# Recognition of FlgN by an antibody Fv

The target is the FlgN protein from Opitutae.

Target sequence: METPVQTAQRLLTALEELVGQETLLVRTMDFVEAVAVRERAAPLVEKLCALAAVPAVASLRPRVDLLLERSGQNHHFLDAQLARLQGELARVNEARGRLRRVAPAYGQPAPVTQSRLNTAA

Starting heavy and light chains, each numbered sequentially: VH: QVQLQESGPGLVKPSETLSLTCSISGVSLSNRRLSWIRQSPGKGLEWIGYISYLGNTKYNPSLKSRLTISVDTSKNQFSLKITSVTAADTAVYYCASSDYRLGGALDYWGQGTPVTVSS VL: EIVLTQSPATLSVSPGGRASLSCRASQSIGNILSWYQQKPGQAPRLVIYGASKLATDISPRFSGSRSGTDFNLTISRMQSGDFAVYFCQQLNQLPFTFGQGTKLEIK

Structure prediction before any mutation:
């Protein structure tokens, strides 16, 4: 059986690789793939955190701190890209809203669903 | 032993569609990108685009309006289509593969297939 | 897009000698650069990834380094199989781009 230090070292190595993969994917805006990598990392993070209370694991603290910093940078970059995309979408929706307001439209909710097609005349 | 092999017509007429297929064996597609690269004397090596193992595509903006890259996981094949070709699309076309653990570097390449665009 | 400028265009080295090839990026790309070797009539072959990491089955006579946006590939004790064209590629941002190549030839 591995010692707690050996287990923490193995987990940390695997996590460093996964965060590196996440960095690649976030940078190229492959967000679905990045989430998949994040999900693979989550149980390893939990196990590493459980080992962090063991005094013998303290020597790994500098690597853990660097890993967390890099992971945080990935999250920050992702959040910035998502905010930018959400802002682009909001501007498009605003423009569509303005176009609808200039068309003569007088009362009436249409009860039909979005899937209704215009009939050809 | 990983093998990638391009196939498709070597001669395509201007304004038509270039269509190539890459067959892959000996490697798991998990955590890989499947890429198309071309090489010509005038432009050297040019990245065309990739498809991820989850089906997400990225294209070179210079070609994007004319490109389709797709994958058929049941056949371990991925394909390239470039519409409305011109003489500028004459090149040797490579399929290649990269692993996320290598930072996206292309560790496996096909042998390349020459494609000429000519009347 | 990021431009990679390789120098020199051609480098002549005697067998047993040492080659140093340069690749300069037009903006920061961190360590996200790879080097490929291409012999006539063959596909490129990965030599270095991550600026300095040796690819599988590549001789440790090959090494890579980075200083800022300047990257170098060094080949020690040149052998006949090392004379080829070498390309760098950045993988930091889309579109991925290649340098124009350095031809390494027998002096």

All structures and binding effects here are predictions and may be mistaken.

## Design 1: heavy 53 and 56

Changing heavy tyrosine 53 to phenylalanine and asparagine 56 to serine, both in CDR-H2, is predicted to be beneficial. Tyr53 only grazes target Ala36, whereas Phe53 packs against target Leu25 and Glu33. Ser56 trades the asparagine's hydrogen bond to target Asp30 for packing there and hydrogen bonds to Glu33.

Heavy Ser52 loses its hydrogen bond to Glu33, but the backbones of heavy Leu54 and Gly55 each gain one, and Leu54 packs on target Val32. The loop appears to cradle the carboxylate better, though neither edit can be credited alone. This design becomes the template.

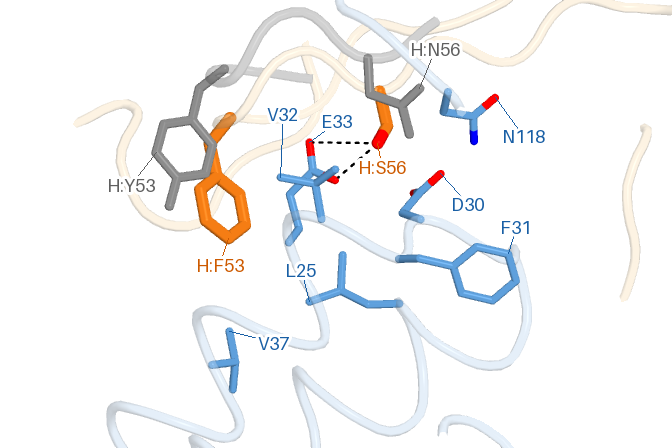
Heavy tyrosine 53 to phenylalanine and asparagine 56 to serine, with old side chains gray, new ones orange, and target residues including Leu25, Asp30 and Glu33 blue. The close-ups each come from a single predicted structure, whose polar contacts are dashed; some don't hold up in repeat predictions, and the text doesn't count them.

## Design 2: light 30

Light glycine 30 to aspartate, in CDR-L1, is predicted to be neutral. The glycine has no steady target contact, and the aspartate merely brushes target Arg27, probably too loosely for their opposite charges to matter. The template is unchanged.

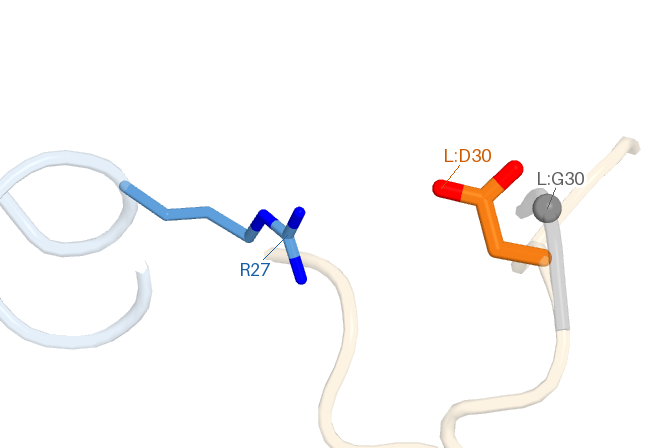
Light glycine 30 to aspartate, with target Arg27.

## Design 3: light 94

Light leucine 94 to tyrosine, in CDR-L3, is strongly disfavored by the calculation. Leu94 packs against target Thr28, while the tyrosine variant cannot be placed reliably on the target. The rigid ring may be too large for this spot, and the leucine stays.

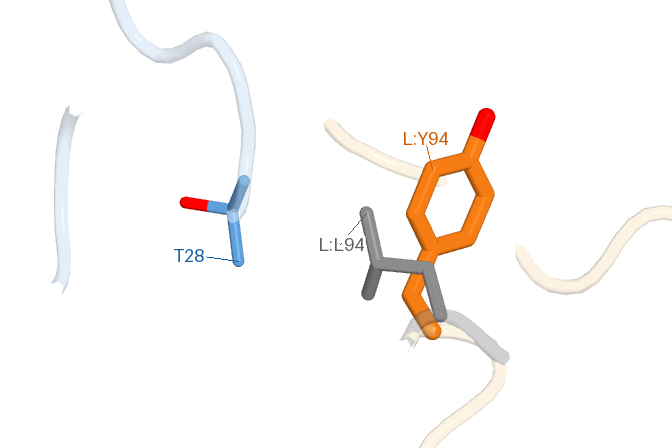
Light leucine 94 to tyrosine, overlaid on the template's pose, with target Thr28.

## Design 4: heavy 54 and 55

With heavy leucine 54 to glycine and glycine 55 to serine, predicted affinity falls. In the template, Leu54 packs on target Val32 and Glu33, and both backbones hydrogen-bond to Glu33. Gly54 has no steady contact, and Ser55 only skims Glu33.

The pose shifts, and new contacts, including heavy Phe53 with target Gln21, do not compensate. Lost nonpolar packing or an altered turn could be responsible. Both edits are dropped.

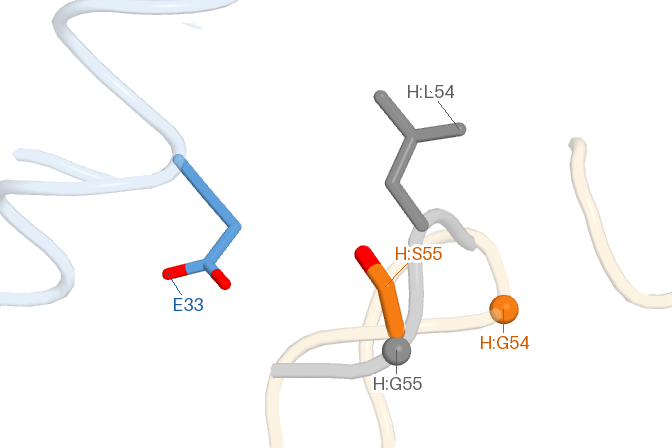
Heavy leucine 54 to glycine and glycine 55 to serine, with target Glu33 and the template overlaid on the new pose.

## Design 5: heavy 52 and 58

Heavy serine 52 to glutamate with lysine 58 to leucine is computed to be highly unfavorable. Ser52 rests against target Glu33, while Lys58 forms a salt bridge with target Asp30 and hydrogen-bonds to the backbone of Thr28 and Met29. No dependable pose remains. Adding a negative charge and removing a positive one could each harm recognition of this acidic patch. Neither edit is kept.

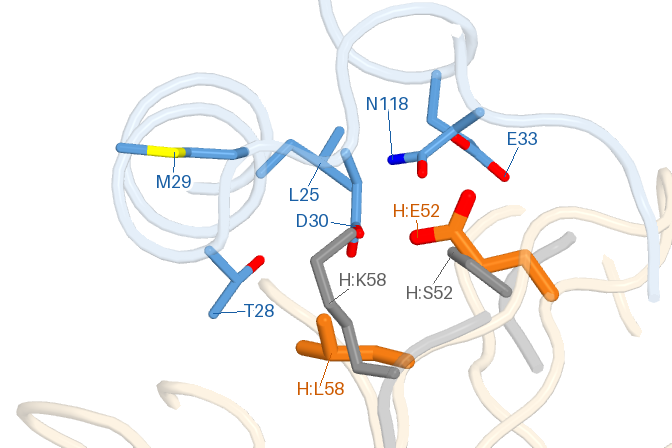
Heavy serine 52 to glutamate and lysine 58 to leucine, overlaid on the template's pose, with target Met29, Asp30 and Glu33.

## Design 6: heavy 31 and light 92

For heavy asparagine 31 to tyrosine and light asparagine 92 to glutamate, the predicted effect is negative. Position 31, in CDR-H1, moves from packing on target Gln21 to packing on Val37 and Arg40. Light Glu92 turns a glancing contact with target Arg27 into a salt bridge. These contacts look reasonable and do not explain the decline. The template stands.

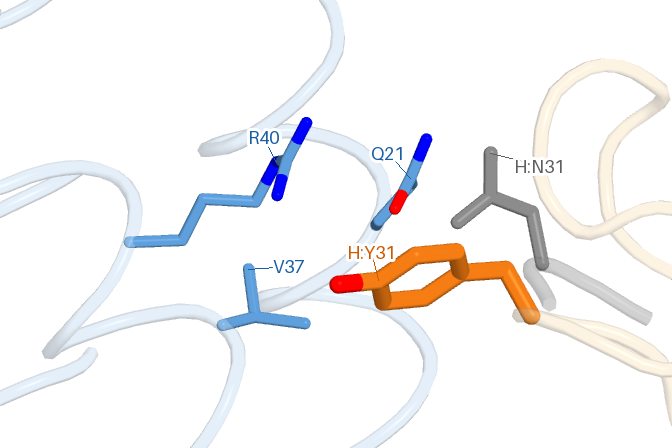
Heavy asparagine 31 to tyrosine, with target Gln21, Val37 and Arg40.

## Design 7: heavy 52

Heavy serine 52 to lysine is predicted to be strongly deleterious. The serine packs against target Glu33, so lysine might seem a natural charge partner, yet the variant has no reliable pose. With glutamate also faring badly here, albeit alongside another edit, limited space is a likelier explanation than charge. The lysine is discarded.

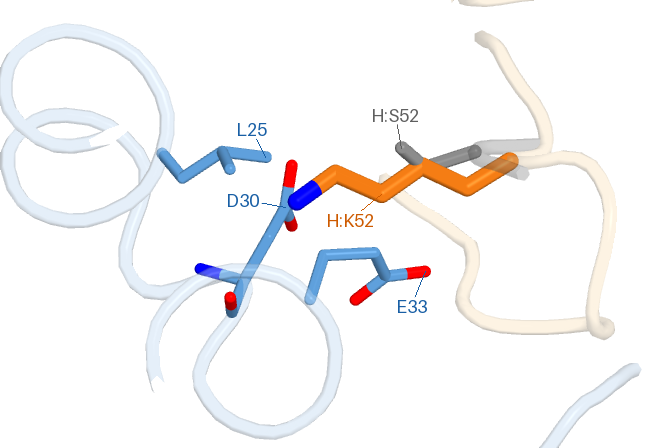
Heavy serine 52 to lysine, overlaid on the template's pose, with target Leu25, Asp30 and Glu33.

## Design 8: heavy 54 and 56

When heavy leucine 54 and serine 56 both change to tyrosine, predicted affinity falls sharply. Both original residues hydrogen-bond to target Glu33, with Leu54 also packing on Val32 and Ser56 on Asp30. The variant yields no trustworthy pose. Either ring could crowd the turn around Glu33, and neither is retained.

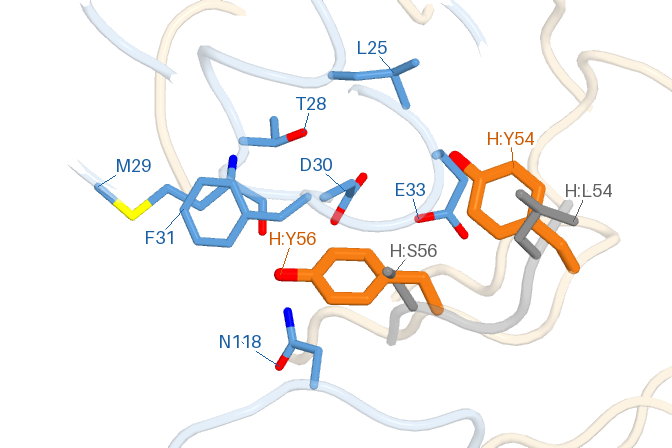
Heavy leucine 54 and serine 56 to tyrosine, overlaid on the template's pose, with target Asp30 and Glu33.

## Design 9: heavy 52

Heavy serine 52 to glycine is favored by the calculation. Where serine packs against target Glu33, glycine scarcely touches it, so added contact does not explain the gain. Removing the side chain may relieve crowding or let the loop settle, consistent with the poor results for longer residues here. This design becomes the template.

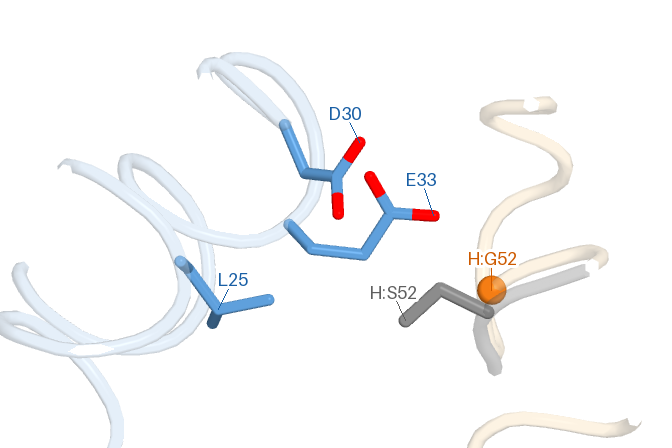
Heavy serine 52 to glycine, with target Leu25, Asp30 and Glu33.

## Design 10: heavy 33 and 57

Heavy arginine 33 to lysine with threonine 57 to valine is computed to be unfavorable. Arg33, in CDR-H1, packs on target Leu24 and Thr28, hydrogen-bonds to Thr28 and forms a salt bridge with Asp30. Lys33 holds none of these, while position 57 has no steady target contact before or after.

Heavy Asn31 and Arg101 gain contacts with target Gln21, without offsetting the loss. Arginine's reach and forked guanidinium group probably matter, although an indirect effect of the valine is possible. The template is retained.

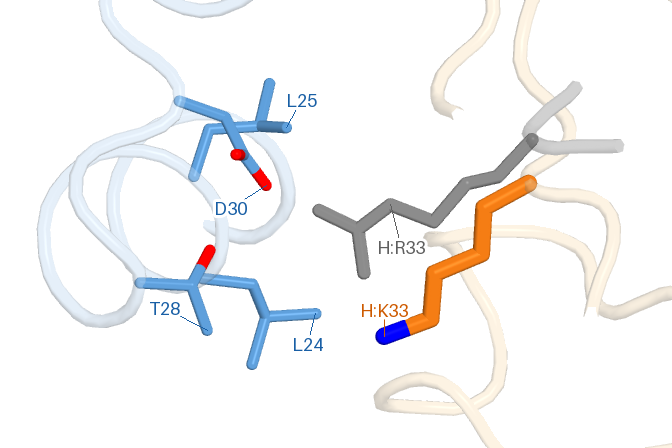
Heavy arginine 33 to lysine, with target Leu24, Thr28 and Asp30.

## Design 11: heavy 53 and 54

The predicted effect of heavy phenylalanine 53 to leucine and leucine 54 to asparagine is strongly negative. The original pair lies against target Leu25, Val32 and Glu33; the new pair gives no credible pose. Shrinking one side chain and making the other polar plausibly erodes the nonpolar cover around Glu33. Both edits are set aside.

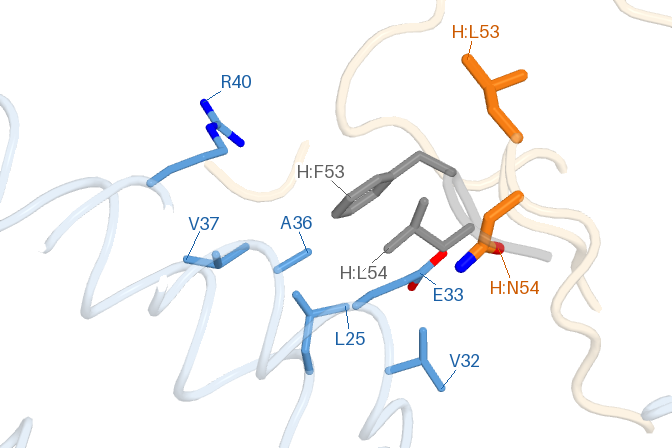
Heavy phenylalanine 53 to leucine and leucine 54 to asparagine, with target Leu25, Val32 and Glu33.

## Design 12: heavy 55 and 57

Heavy glycine 55 to threonine with threonine 57 to phenylalanine is predicted to be highly deleterious. The backbone hydrogen bond from position 55 to target Glu33 gives way to a faint contact, and Phe57, like the threonine, makes no steady one.

The pose shifts toward target Glu17, Gln21 and Leu24, while heavy Arg33 and Tyr50 lose their bonds to Asp30. Both designs that replace Gly55 displace the binder, suggesting that the turn needs glycine's backbone freedom, though each includes a second edit. The template stays.

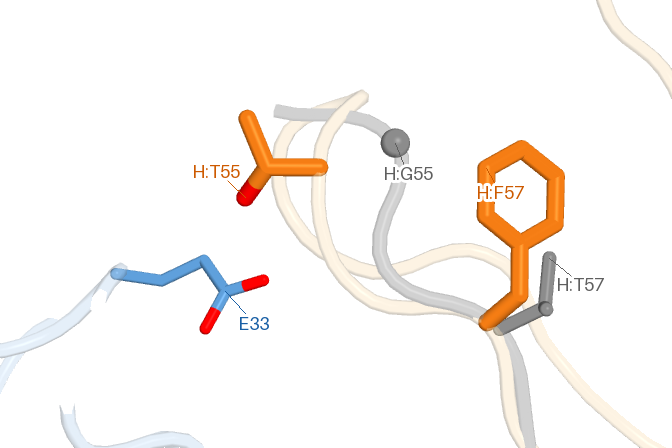
Heavy glycine 55 to threonine and threonine 57 to phenylalanine, with target Glu33 and the template overlaid on the new pose.

## Design 13: heavy 50

With heavy tyrosine 50 to aspartate, in CDR-H2, predicted affinity falls steeply. Tyr50 hydrogen-bonds to target Thr28 and Asp30 and packs on the latter. The variant's placement is uncertain; aspartate is probably too short for those bonds and may repel Asp30. The tyrosine remains.

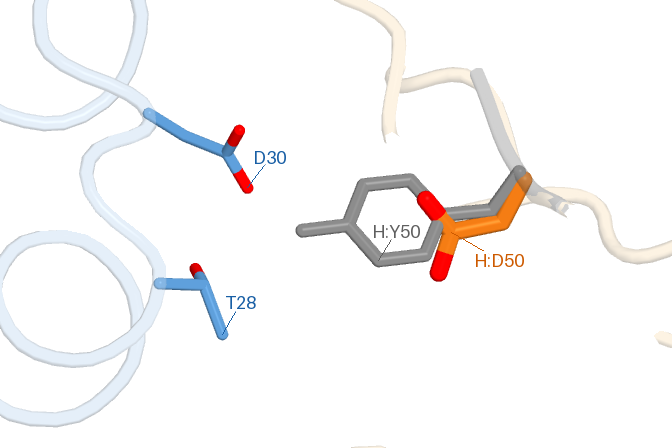
Heavy tyrosine 50 to aspartate, overlaid on the template's pose, with target Thr28 and Asp30.

## Design 14: heavy 58

Heavy lysine 58 to leucine, on its own, is heavily disfavored by the calculation. Leucine can supply neither the salt bridge to target Asp30 nor the hydrogen bond to the Met29 backbone, and no reliable pose emerges. Losing the amino group could therefore suffice to explain Design 5. The lysine is kept.

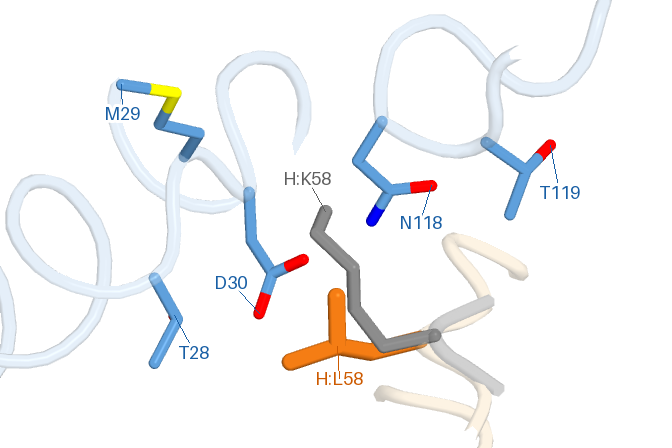
Heavy lysine 58 to leucine, overlaid on the template's pose, with target Thr28, Met29 and Asp30.

## Design 15: heavy 56 and 100

Heavy serine 56 to asparagine with tyrosine 100 to tryptophan is computed to be very unfavorable. Ser56 hydrogen-bonds to target Glu33, and Tyr100, in CDR-H3, packs on target Gln21 and Leu24. The variant has no dependable pose. The starting design accommodates Asn56, which casts suspicion on tryptophan's bulk, but the asparagine may also suit the remodelled loop poorly. Neither edit is carried forward.

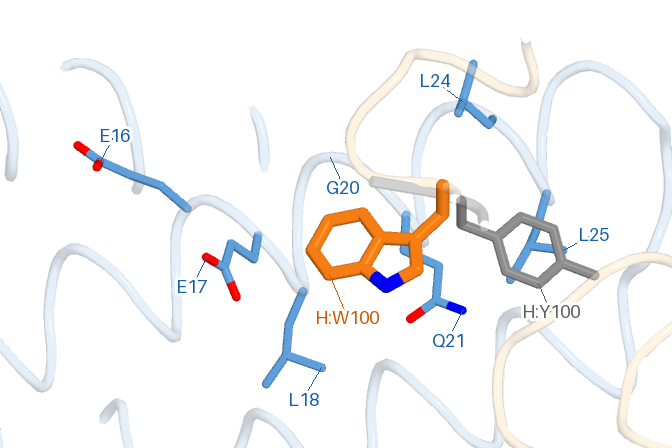
Heavy tyrosine 100 to tryptophan, with target Gln21, Leu24 and Leu25.

## Design 16: heavy 100

With heavy tyrosine 100 to leucine, predicted affinity rises. The leucine keeps contact with target Gln21 and packs on Leu25 instead of Leu24. Heavy Arg101 gains packing on Gln21, as does heavy Lys58 on target Met29. A smaller aliphatic side chain may sit more comfortably against this helix than an aromatic ring. This design becomes the template.

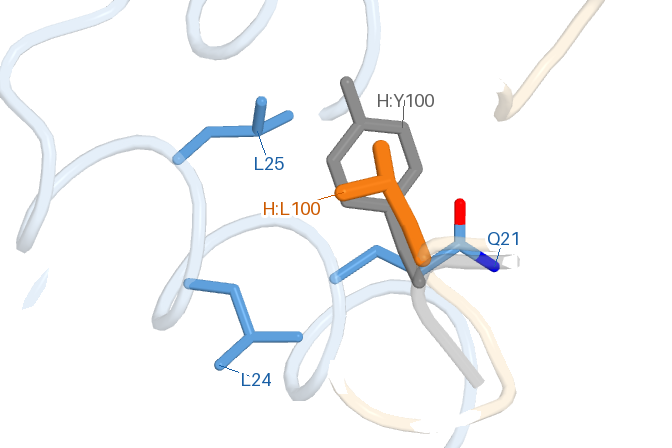
Heavy tyrosine 100 to leucine, with target Gln21, Leu24 and Leu25.

## Design 17: light 29 and 32

Changing light isoleucines 29 and 32 to valine, in CDR-L1, is predicted to be neutral. Position 29 has no steady target contact, and position 32 just grazes target Arg27 with either residue, so the lost carbons probably contribute little. The template is unchanged.

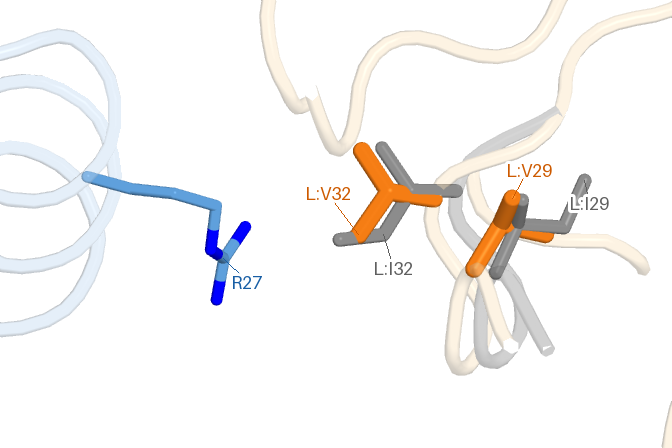
Light isoleucines 29 and 32 to valine, with target Arg27.

## What the target wants from a binder

Design 16 is the best overall, with predicted binding far better than at the start and a moderately confident modelled interface. It carries heavy Gly52, Phe53, Ser56 and Leu100.

Final sequences: VH: QVQLQESGPGLVKPSETLSLTCSISGVSLSNRRLSWIRQSPGKGLEWIGYIGFLGSTKYNPSLKSRLTISVDTSKNQFSLKITSVTAADTAVYYCASSDLRLGGALDYWGQGTPVTVSS VL: EIVLTQSPATLSVSPGGRASLSCRASQSIGNILSWYQQKPGQAPRLVIYGASKLATDISPRFSGSRSGTDFNLTISRMQSGDFAVYFCQQLNQLPFTFGQGTKLEIK

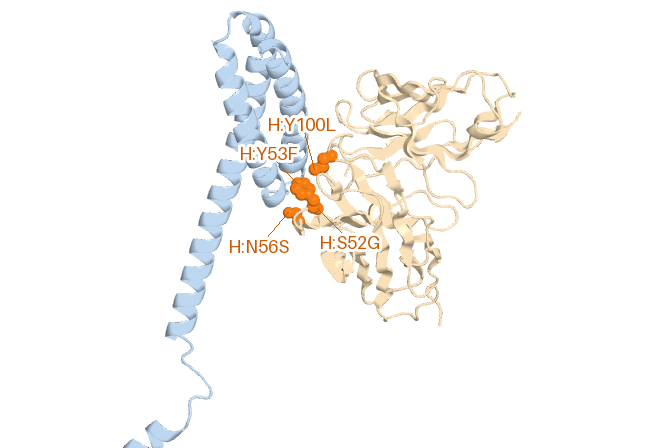
The final complex, with the target pale blue, the binder pale orange and side chains that differ from the start as orange spheres.

The predictions favor a heavy chain that grips target Thr28 through Glu33. Around Thr28 and Asp30, they favor long hydrogen-bond donors: heavy Arg33, Tyr50 and Lys58. Around Glu33, they favor a turn offering backbone hydrogen bonds, with glycine at heavy 52 and 55, serine at 56, and nonpolar cover from Phe53 and Leu54. Leucine suits heavy 100, against target Gln21 and Leu25, and light 94, against Thr28.

The calculations argue against long side chains at heavy 52, acidic residues facing Asp30 or Glu33, and loss of the charge at heavy 58. Larger rings at light 94 also fare poorly, as do designs that include them at heavy 54, 56 or 100. Light-chain edits near target Arg27 bring no predicted gain.